The target is a gammaproteobacterial protein containing a transcription-repair-coupling factor C-terminal domain. Its binding site spans F86, the loop from A88 to H93, the helix from P94 to Q102, and L110 to A113.

Target sequence: MNLHVQELIPDDYLPDVHMRLILYKRIANADTFDALDDLKAEVIDRFGALPEAARSLFRSTEIRLASEALGIARIDVGPASGRLDFDADTPVHPLTVVGLVQGEADVYRLEDATTLRFSSATLAEPEARFEFVEGLLERLAPPVPAPVPASVAATA

Starting 68-residue minibinder: GFFDFSEFRKDPEFEKKIRREMGKAFKSFLKDYLELRKENGKISESDLAKFERRFDRSLEKLLRELRR

Co-folded model of the target and the binder:
């Protein structure tokens, strides 16, 4: 997963290089939204309010967790365009994807049965890029709590 | 359009099988859609409704078979 934004924790926030490395590993290994929220609270408690790069890192991790619940194997979003790759176990309804590509053909297209591509001028700004991806994942999520991914998707 | 798996949620191997079959149906549906669009261009709302009904019936049939 890659959103091409600054996610390196600044030296002036957490000067100890080994502690930063451990924190990166703990964030990468967070498997639930609750575990990630607990980690975020611990970091704030110990080091203070999150700088922008740390907020982006946690936000990207939340997107990763939401995408995993939706059976999305890859997200890669740059300043002009991006892609989502669906895995073999995706619970996403295929008509939701068709609705995007037929209803918003200037933004979305299917490259193949597993790859949704998109482009938008709004992707140039990192905040809008996050908002675009979060909004897309919300649109792909089931409209009513599904028996499998509901608790994971609801907090994204 | 989502199916209630609550009866079967306690068996991880069954849930895994359901997810895999849903993913196969997703890919098959999009392959069929892309082939029709290649032949006919944009698919009408009425044709999309037919695709949706077929997809939903196929998933319901799968779930009934797995309950047996």
């Amino acid at each position: 997963m890659n959103l091409h934004v600054q996610e390196l924790i600044p030296d002036d926030y957490l000067p100890d290089v080994h502690m930063r490395l451990i924190l990166y590993k703990r964030i990468a290994n967070a498997d639930t939204f609750d575990a990630l929220d607990d980690l975020k609270a611990e970091v704030i408690d110990r080091f203070g309010a999150l700088p922008e790069a740390a907020r982006s890192l946690f936000r990207s991790t939340e997107i990763r967790l939401a995408s995993e619940a939706l059976g999305i194997a890859r997200i890669d979003v740059g300043p002009a365009s991006g892609r989502l790759d669906f895995d073999a176990d995706t619970p996403v309804h295929p008509l939701t994807v068709v609705g995007l590509v037929q209803g918003e053909a200037d933004v979305y297209r299917l490259e193949d049965a597993t790859t949704l591509r998109f482009s938008s001028a709004t992707l140039a700004e990192p905040e809008a890029r996050f908002e675009f991806v979060e909004g897309l994942l919300e649109r792909l999520a089931p409209p009513v709590p599904a028996p499998v991914p509901a608790s994971v998707a609801a907090t994204a | 359009g989502f199916f209630d798996f609550s009866e079967f949620r306690k068996d991880p191997e069954f849930e895994k099988k359901i997810r895999r079959e849903m993913g196969k149906a997703f890919k098959s549906f999009l392959k069929d859609y892309l082939e029709l669009r290649k032949e006919n261009g944009k698919i009408s709302e009425s044709d999309l409704a037919k695709f949706e009904r077929r997809f939903d019936r196929s998933l319901e049939k799968l779930l009934r078979e797995l309950r047996r």

All structures and binding effects are computational estimates, untested by experiment. Residues cited with numbers of 68 or above are the target's, and the rest are the binder's. Each candidate is compared with the parent sequence, the best design so far.

The first candidate is F2→E/D4→N/R19→F. Binder F2 rests on target P142 and P143, D4 has no stable contact, and R19, in helix 2, lies against P91 and hydrogen-bonds to the D89 backbone. Predicted binding is far worse. E2 and N4 make no stable contact, and F19 only grazes A88, D89 and P147. Losing arginine's hydrogen bond may contribute.

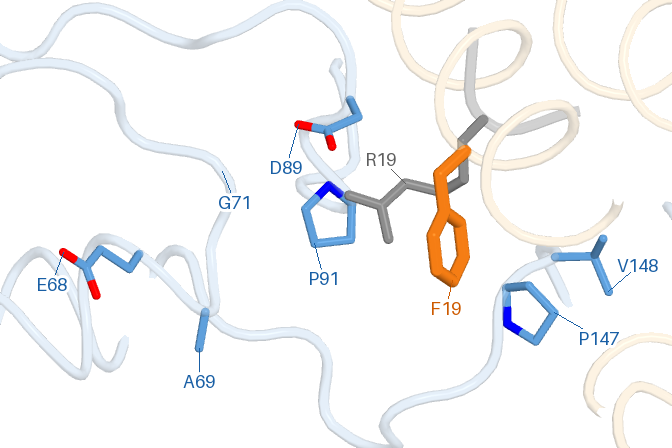
R19→F near target D89 and P91, with the old side chain gray, the new one orange and target residues blue. Only one of the repeated predictions is pictured each time, with dashes for its possible hydrogen bonds; only those that persist from model to model count as bonds in the text.

F2→T/F29→I/Y33→N alters F2 and two helix 2 aromatics: F29 contacts P94, while Y33 covers V98 and L110 and hydrogen-bonds to Q102. One would expect this variant to bind far more weakly. No reliable binding mode emerges, perhaps because smaller side chains leave the target helix uncovered.

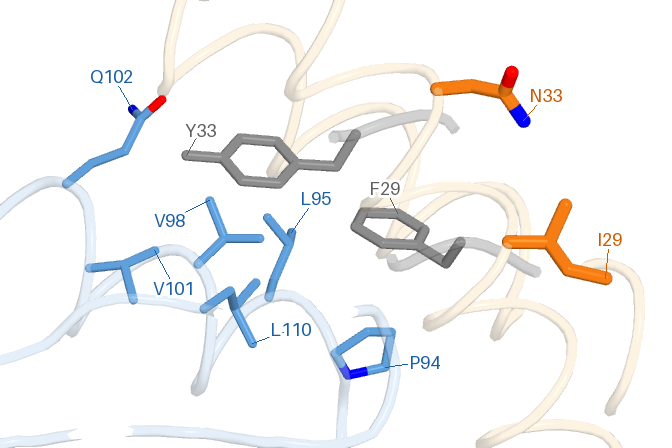
Y33→N and F29→I, overlaid on the parent pose, near target P94, V98 and Q102.

R20→F/Y33→N/K42→R again replaces Y33, along with R20, which grazes A88 and D89, and loop residue K42, which touches Q102. These mutations may render the binder far less potent. Its placement is uncertain, and the recurrence of N33 suggests that asparagine cannot replace tyrosine's reach and ring surface.

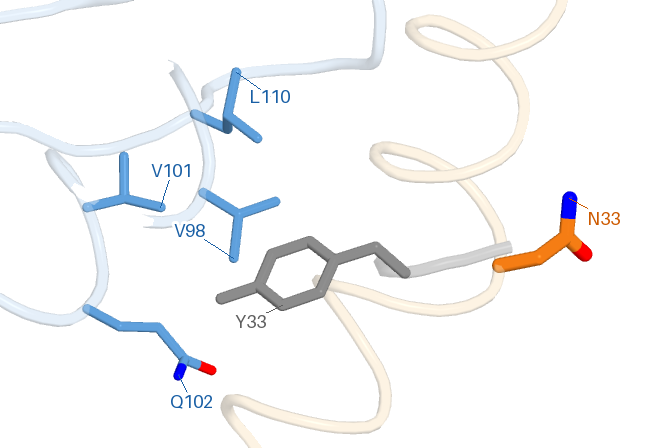
Y33→N, overlaid on the parent pose, near target V98, Q102 and L110.

In G1→A/F5→L/F26→L, G1 brushes H93, F5 has no stable contact, and F26, in helix 2, sits among F86, T90, V92, H93, P94 and V97. Modeled binding is inferior to the parent sequence's. L26 retains only F86, T90 and P94, so leucine probably underfills this pocket. L30 trades P94 for V97, L48 loses L95, and R19 gains packing against D89.

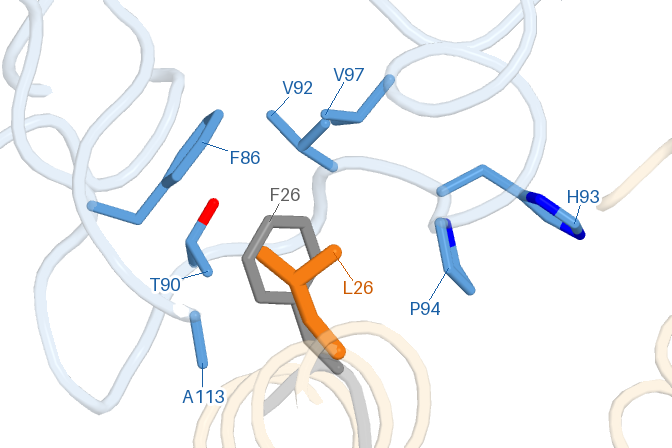
F26→L among target F86, T90, V92, H93, P94 and V97.

E15→K/G23→L changes two helix 2 positions: E15 has no stable contact, and G23 skims A88, D89 and T90. The binding prediction is far worse. The complex is not reliably modeled, plausibly because leucine crowds a close approach that glycine permits.

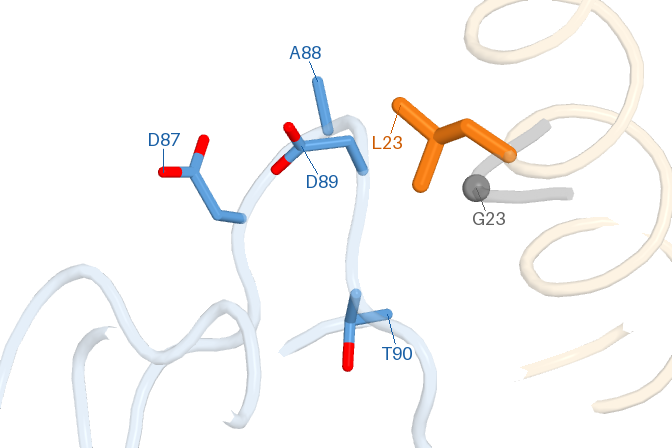
G23→L beside target A88, D89 and T90.

F29→L/L30→Y/L48→I alters the F29 contact with P94, the L30 contacts with P94, L110 and A113, and those of helix 3 residue L48 with L95 and V98. Much weaker binding is expected. No dependable pose results, suggesting that this nonpolar surface requires matching shape as well as hydrophobicity.

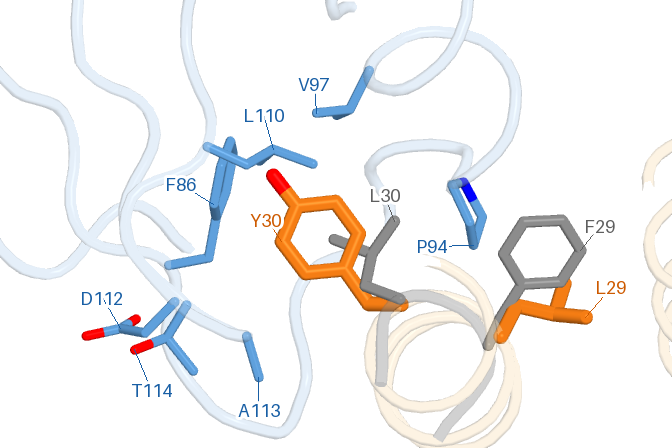
L30→Y and F29→L near target P94, L110 and A113.

F2→P/F3→Y/E15→K replaces F2, which lies on P142 and P143, and two residues without stable contacts. The binder is predicted to remain about equally potent, and the parent sequence is retained. None of the new residues holds a contact. F2 thus appears dispensable here, and the tolerance of K15 points to L23 as the earlier problem.

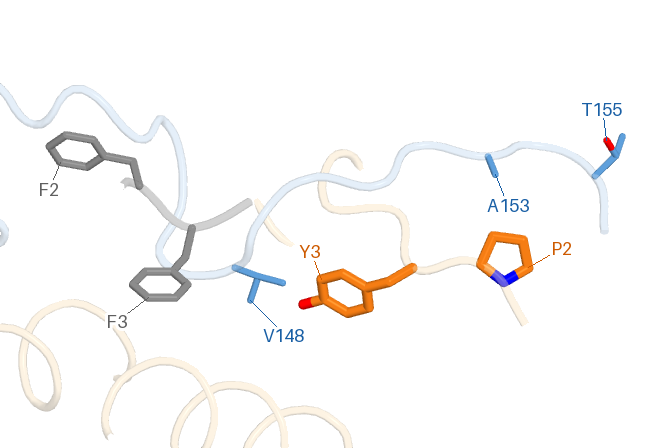
F2→P and F3→Y, with the parent overlaid on the new pose, near target V148, A153 and T155.

F5→L/R9→P/E52→I changes two helix 1 residues without stable contacts, plus E52, which meets L95 from helix 3. Computed binding is inferior. I52 still meets L95, while F2 loses P143. These contacts explain little, although proline could disrupt helix 1.

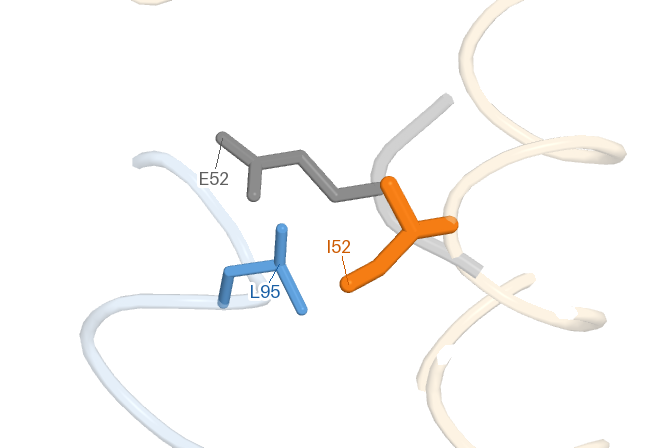
E52→I beside target L95.

D4→L/L30→Y/I43→H involves the noncontacting D4, L30 between P94, L110 and A113, and loop residue I43, whose backbone hydrogen-bonds to Q102. Predicted affinity is far worse. As with the previous Y30 variant, the binder cannot be placed reliably, so tyrosine may be too bulky there.

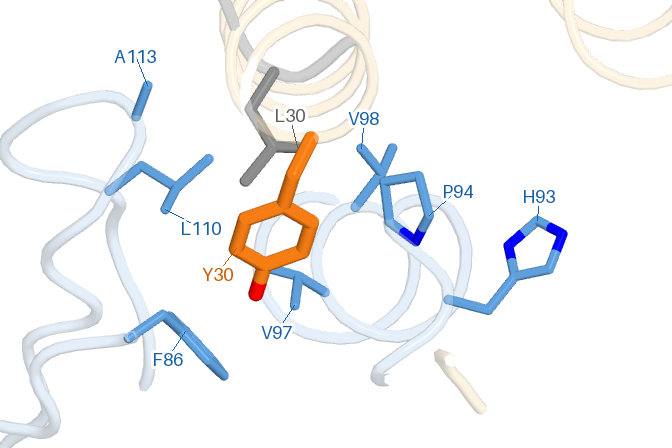
L30→Y, overlaid on the parent pose, near target P94, L110 and A113.

F3→W/D4→Y/I43→V replaces two helix 1 residues lacking stable contacts and again alters I43, next to Q102. One would expect far tighter binding, and this candidate becomes the parent sequence. W3 grazes P145, Y4 grazes P91, and V43 brushes Q102 without the hydrogen bond. F5 now packs against P91 and R19 against D89. The aromatics may help seat helix 1 on the target loop, but no mutation can be credited individually.

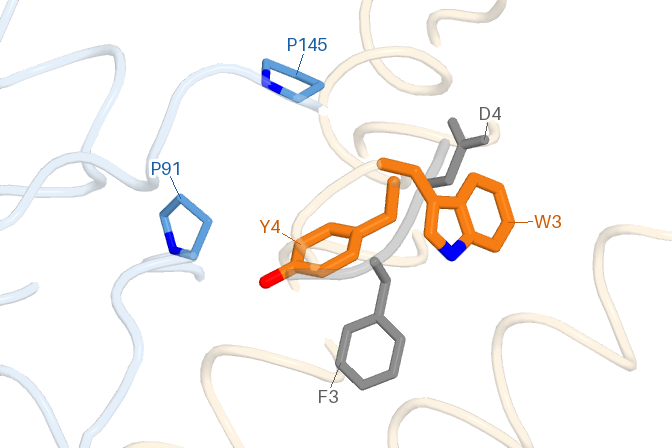
F3→W and D4→Y, with the parent overlaid on the new pose, near target P91 and P145.

K42→R/L62→A changes a loop residue and a helix 3 residue, neither in stable contact in the new parent sequence. The pair may render the binder more potent, and both mutations are carried forward. Neither R42 nor A62 engages the target steadily, so contacts do not explain the gain.

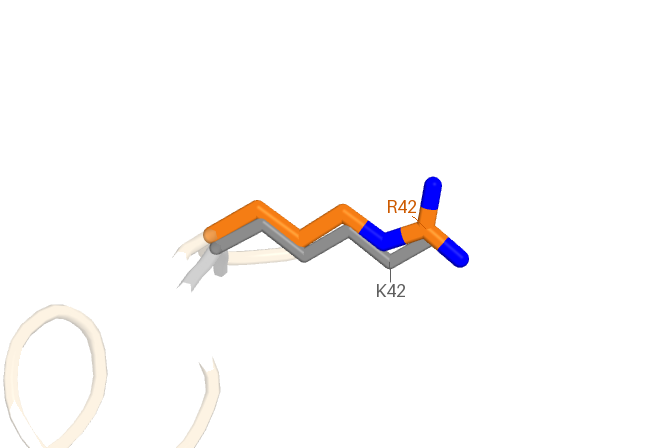
K42→R, with no target residue close enough to be drawn.

Y33→S/L48→F/F55→L alters Y33 at V98, Q102 and L110, L48 at L95 and V98, and helix 3 residue F55 at H93 and P94. Against the parent sequence, modeled binding is far inferior. No credible pose is found. Removing two rings and adding another elsewhere probably spoils the fit around the target helix.

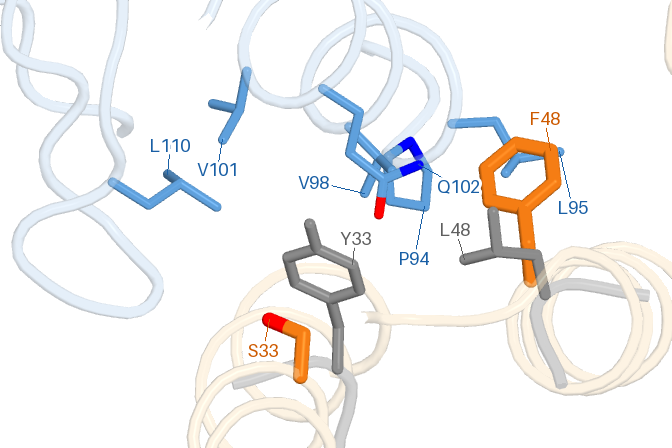
L48→F and Y33→S, overlaid on the parent pose, near target L95, V98 and Q102.

F5→Y/V43→Q replaces F5, now against P91, and V43, which brushes Q102. The binding prediction is worse. Y5 hydrogen-bonds to the P91 and H93 backbones and packs against P91 and P142. Further hydrogen bonds link Y4 to H93, and R42 and Q43 to Q102, while F8 reaches P91. However, R19 loses a hydrogen bond that the parent sequence makes to the E68 backbone. The new polar contacts may not repay that loss and the cost of shedding water.

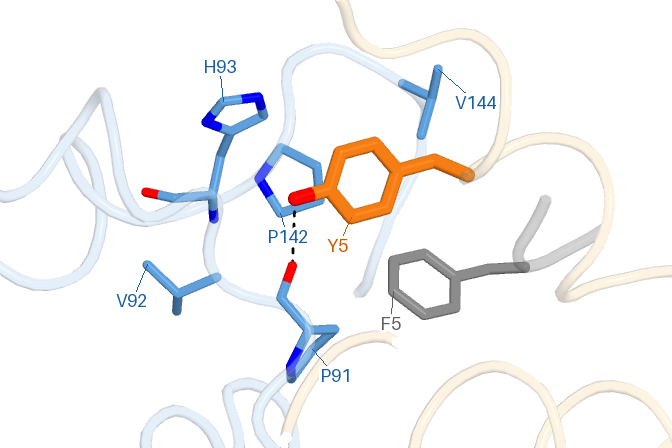
F5→Y, with the parent overlaid on the new pose, near target P91, H93 and P142.

In G1→N/F2→E/G23→V, G1 has no stable contact, F2 lies on A141 and P142, and G23 shares a backbone hydrogen bond with T90. This variant is expected to bind far more weakly. The binder shifts: N1 meets V144, E2 holds no contact, and V23 presses against A88 and D89. R42 and V43 gain hydrogen bonds to Q102, but F5 loses P91, and R19 loses E68 and A69. Like leucine, valine probably obstructs the approach to the loop.

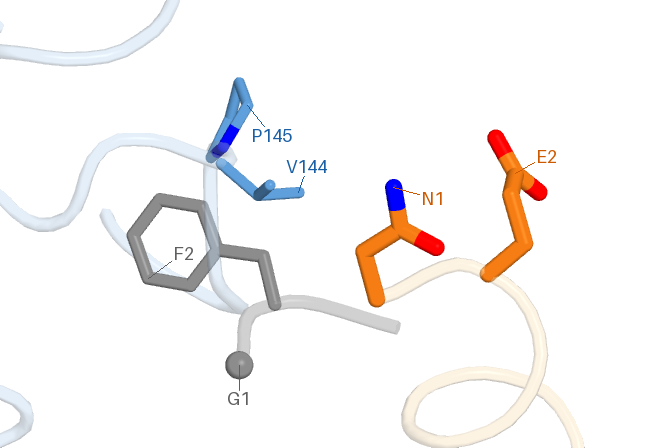
F2→E and G1→N, with the parent overlaid on the new pose, near target V144 and P145.

R20→D/V43→T/L48→M changes R20 beside A88 and D89, V43 beside Q102, and L48 on L95 and V98. It may render the binder far less potent. The pose shifts, with T43 still brushing Q102 and M48 keeping only V98. D20 lies near the like-charged D89, and repulsion could explain why G23 loses its bond to T90 and R19 loses its E68 bond and D89 packing.

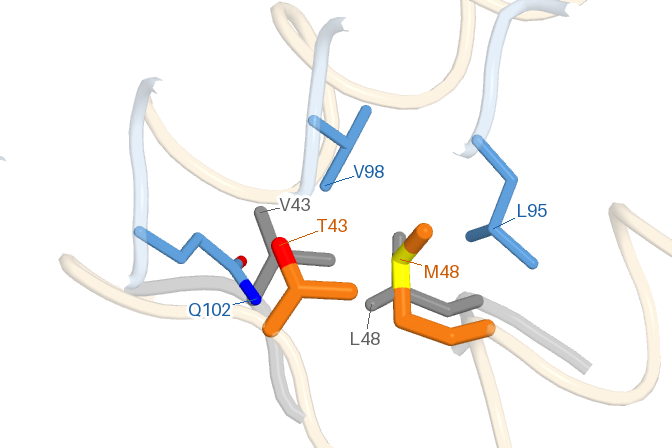
L48→M and V43→T near target L95, V98 and Q102.

F26→L/L30→K/L48→I alters F26 in its pocket, L30 against P94, L110 and A113, and L48 against L95 and V98. Computed binding is far inferior. The binding mode is unresolved, plausibly because lysine introduces charge into a nonpolar patch while L26 again underfills the pocket.

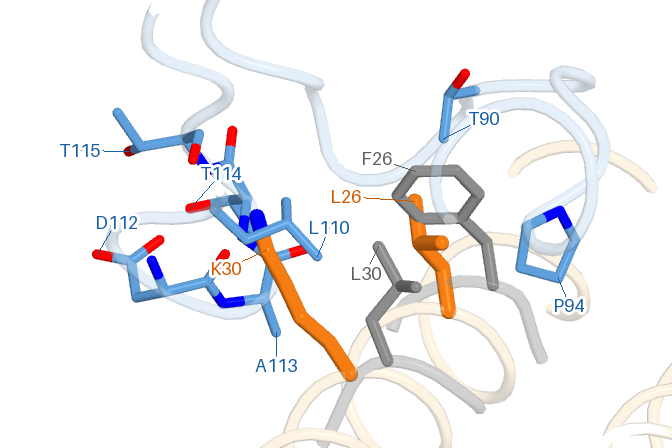
F26→L and L30→K, overlaid on the parent pose, near target T90, P94, L110 and A113.

F5→L/L34→Y/L48→A changes F5 on P91, helix 2 residue L34 on L110 and D112, and L48 on L95 and V98. Predicted binding is far worse. No reliable complex results. Alanine may leave a gap and tyrosine may crowd the strand, though their effects cannot be separated from that of L5.

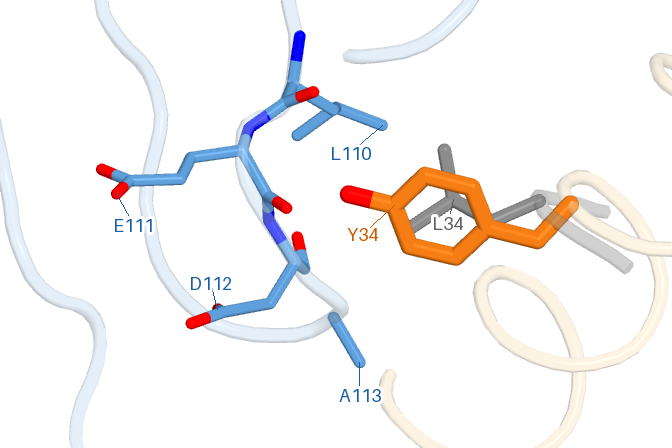
L34→Y beside target L110 and D112.

The best design carries F3→W/D4→Y/K42→R/I43→V/L62→A. It has a confidently modeled interface and is predicted to bind far better than the starting design.

Final sequence: GFWYFSEFRKDPEFEKKIRREMGKAFKSFLKDYLELRKENGRVSESDLAKFERRFDRSLEKALRELRR

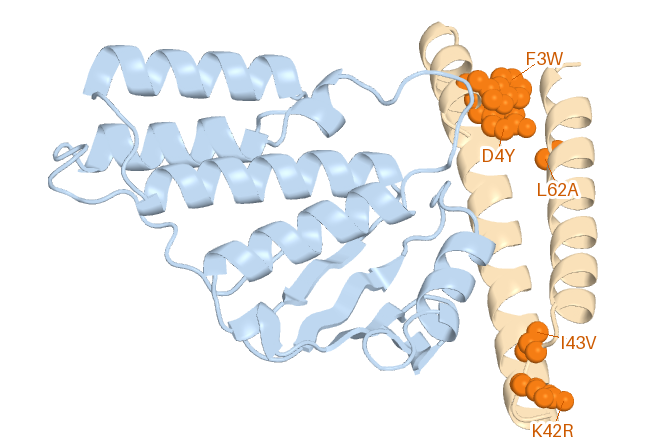
The final complex, with the target pale blue, the binder pale orange and side chains that differ from the start as orange spheres.

For this target, the predictions favor a hydrophobic binder face built on helix 2, although every candidate combines mutations and individual roles are inferred. F26 fills the pocket between F86 and V97, F29 and F55 cover P94, and Y33 provides both a ring and a hydrogen bond to Q102. Leucines suit positions 30 and 34 against L110, and position 48 against L95 and V98.

At the target loop, the models favor R19 for hydrogen bonds to the E68, A69 and D89 backbones, glycine at 23 for close approach to T90, and F5 and M22 against P91. Aromatics at 3 and 4 accompany the largest predicted gain. The predictions disfavor bulk at 23, negative charge near D89, smaller side chains at 26 or 33, and tyrosine or lysine at 30. Extra hydrogen bonds at the edge of the interface do not by themselves improve predicted binding.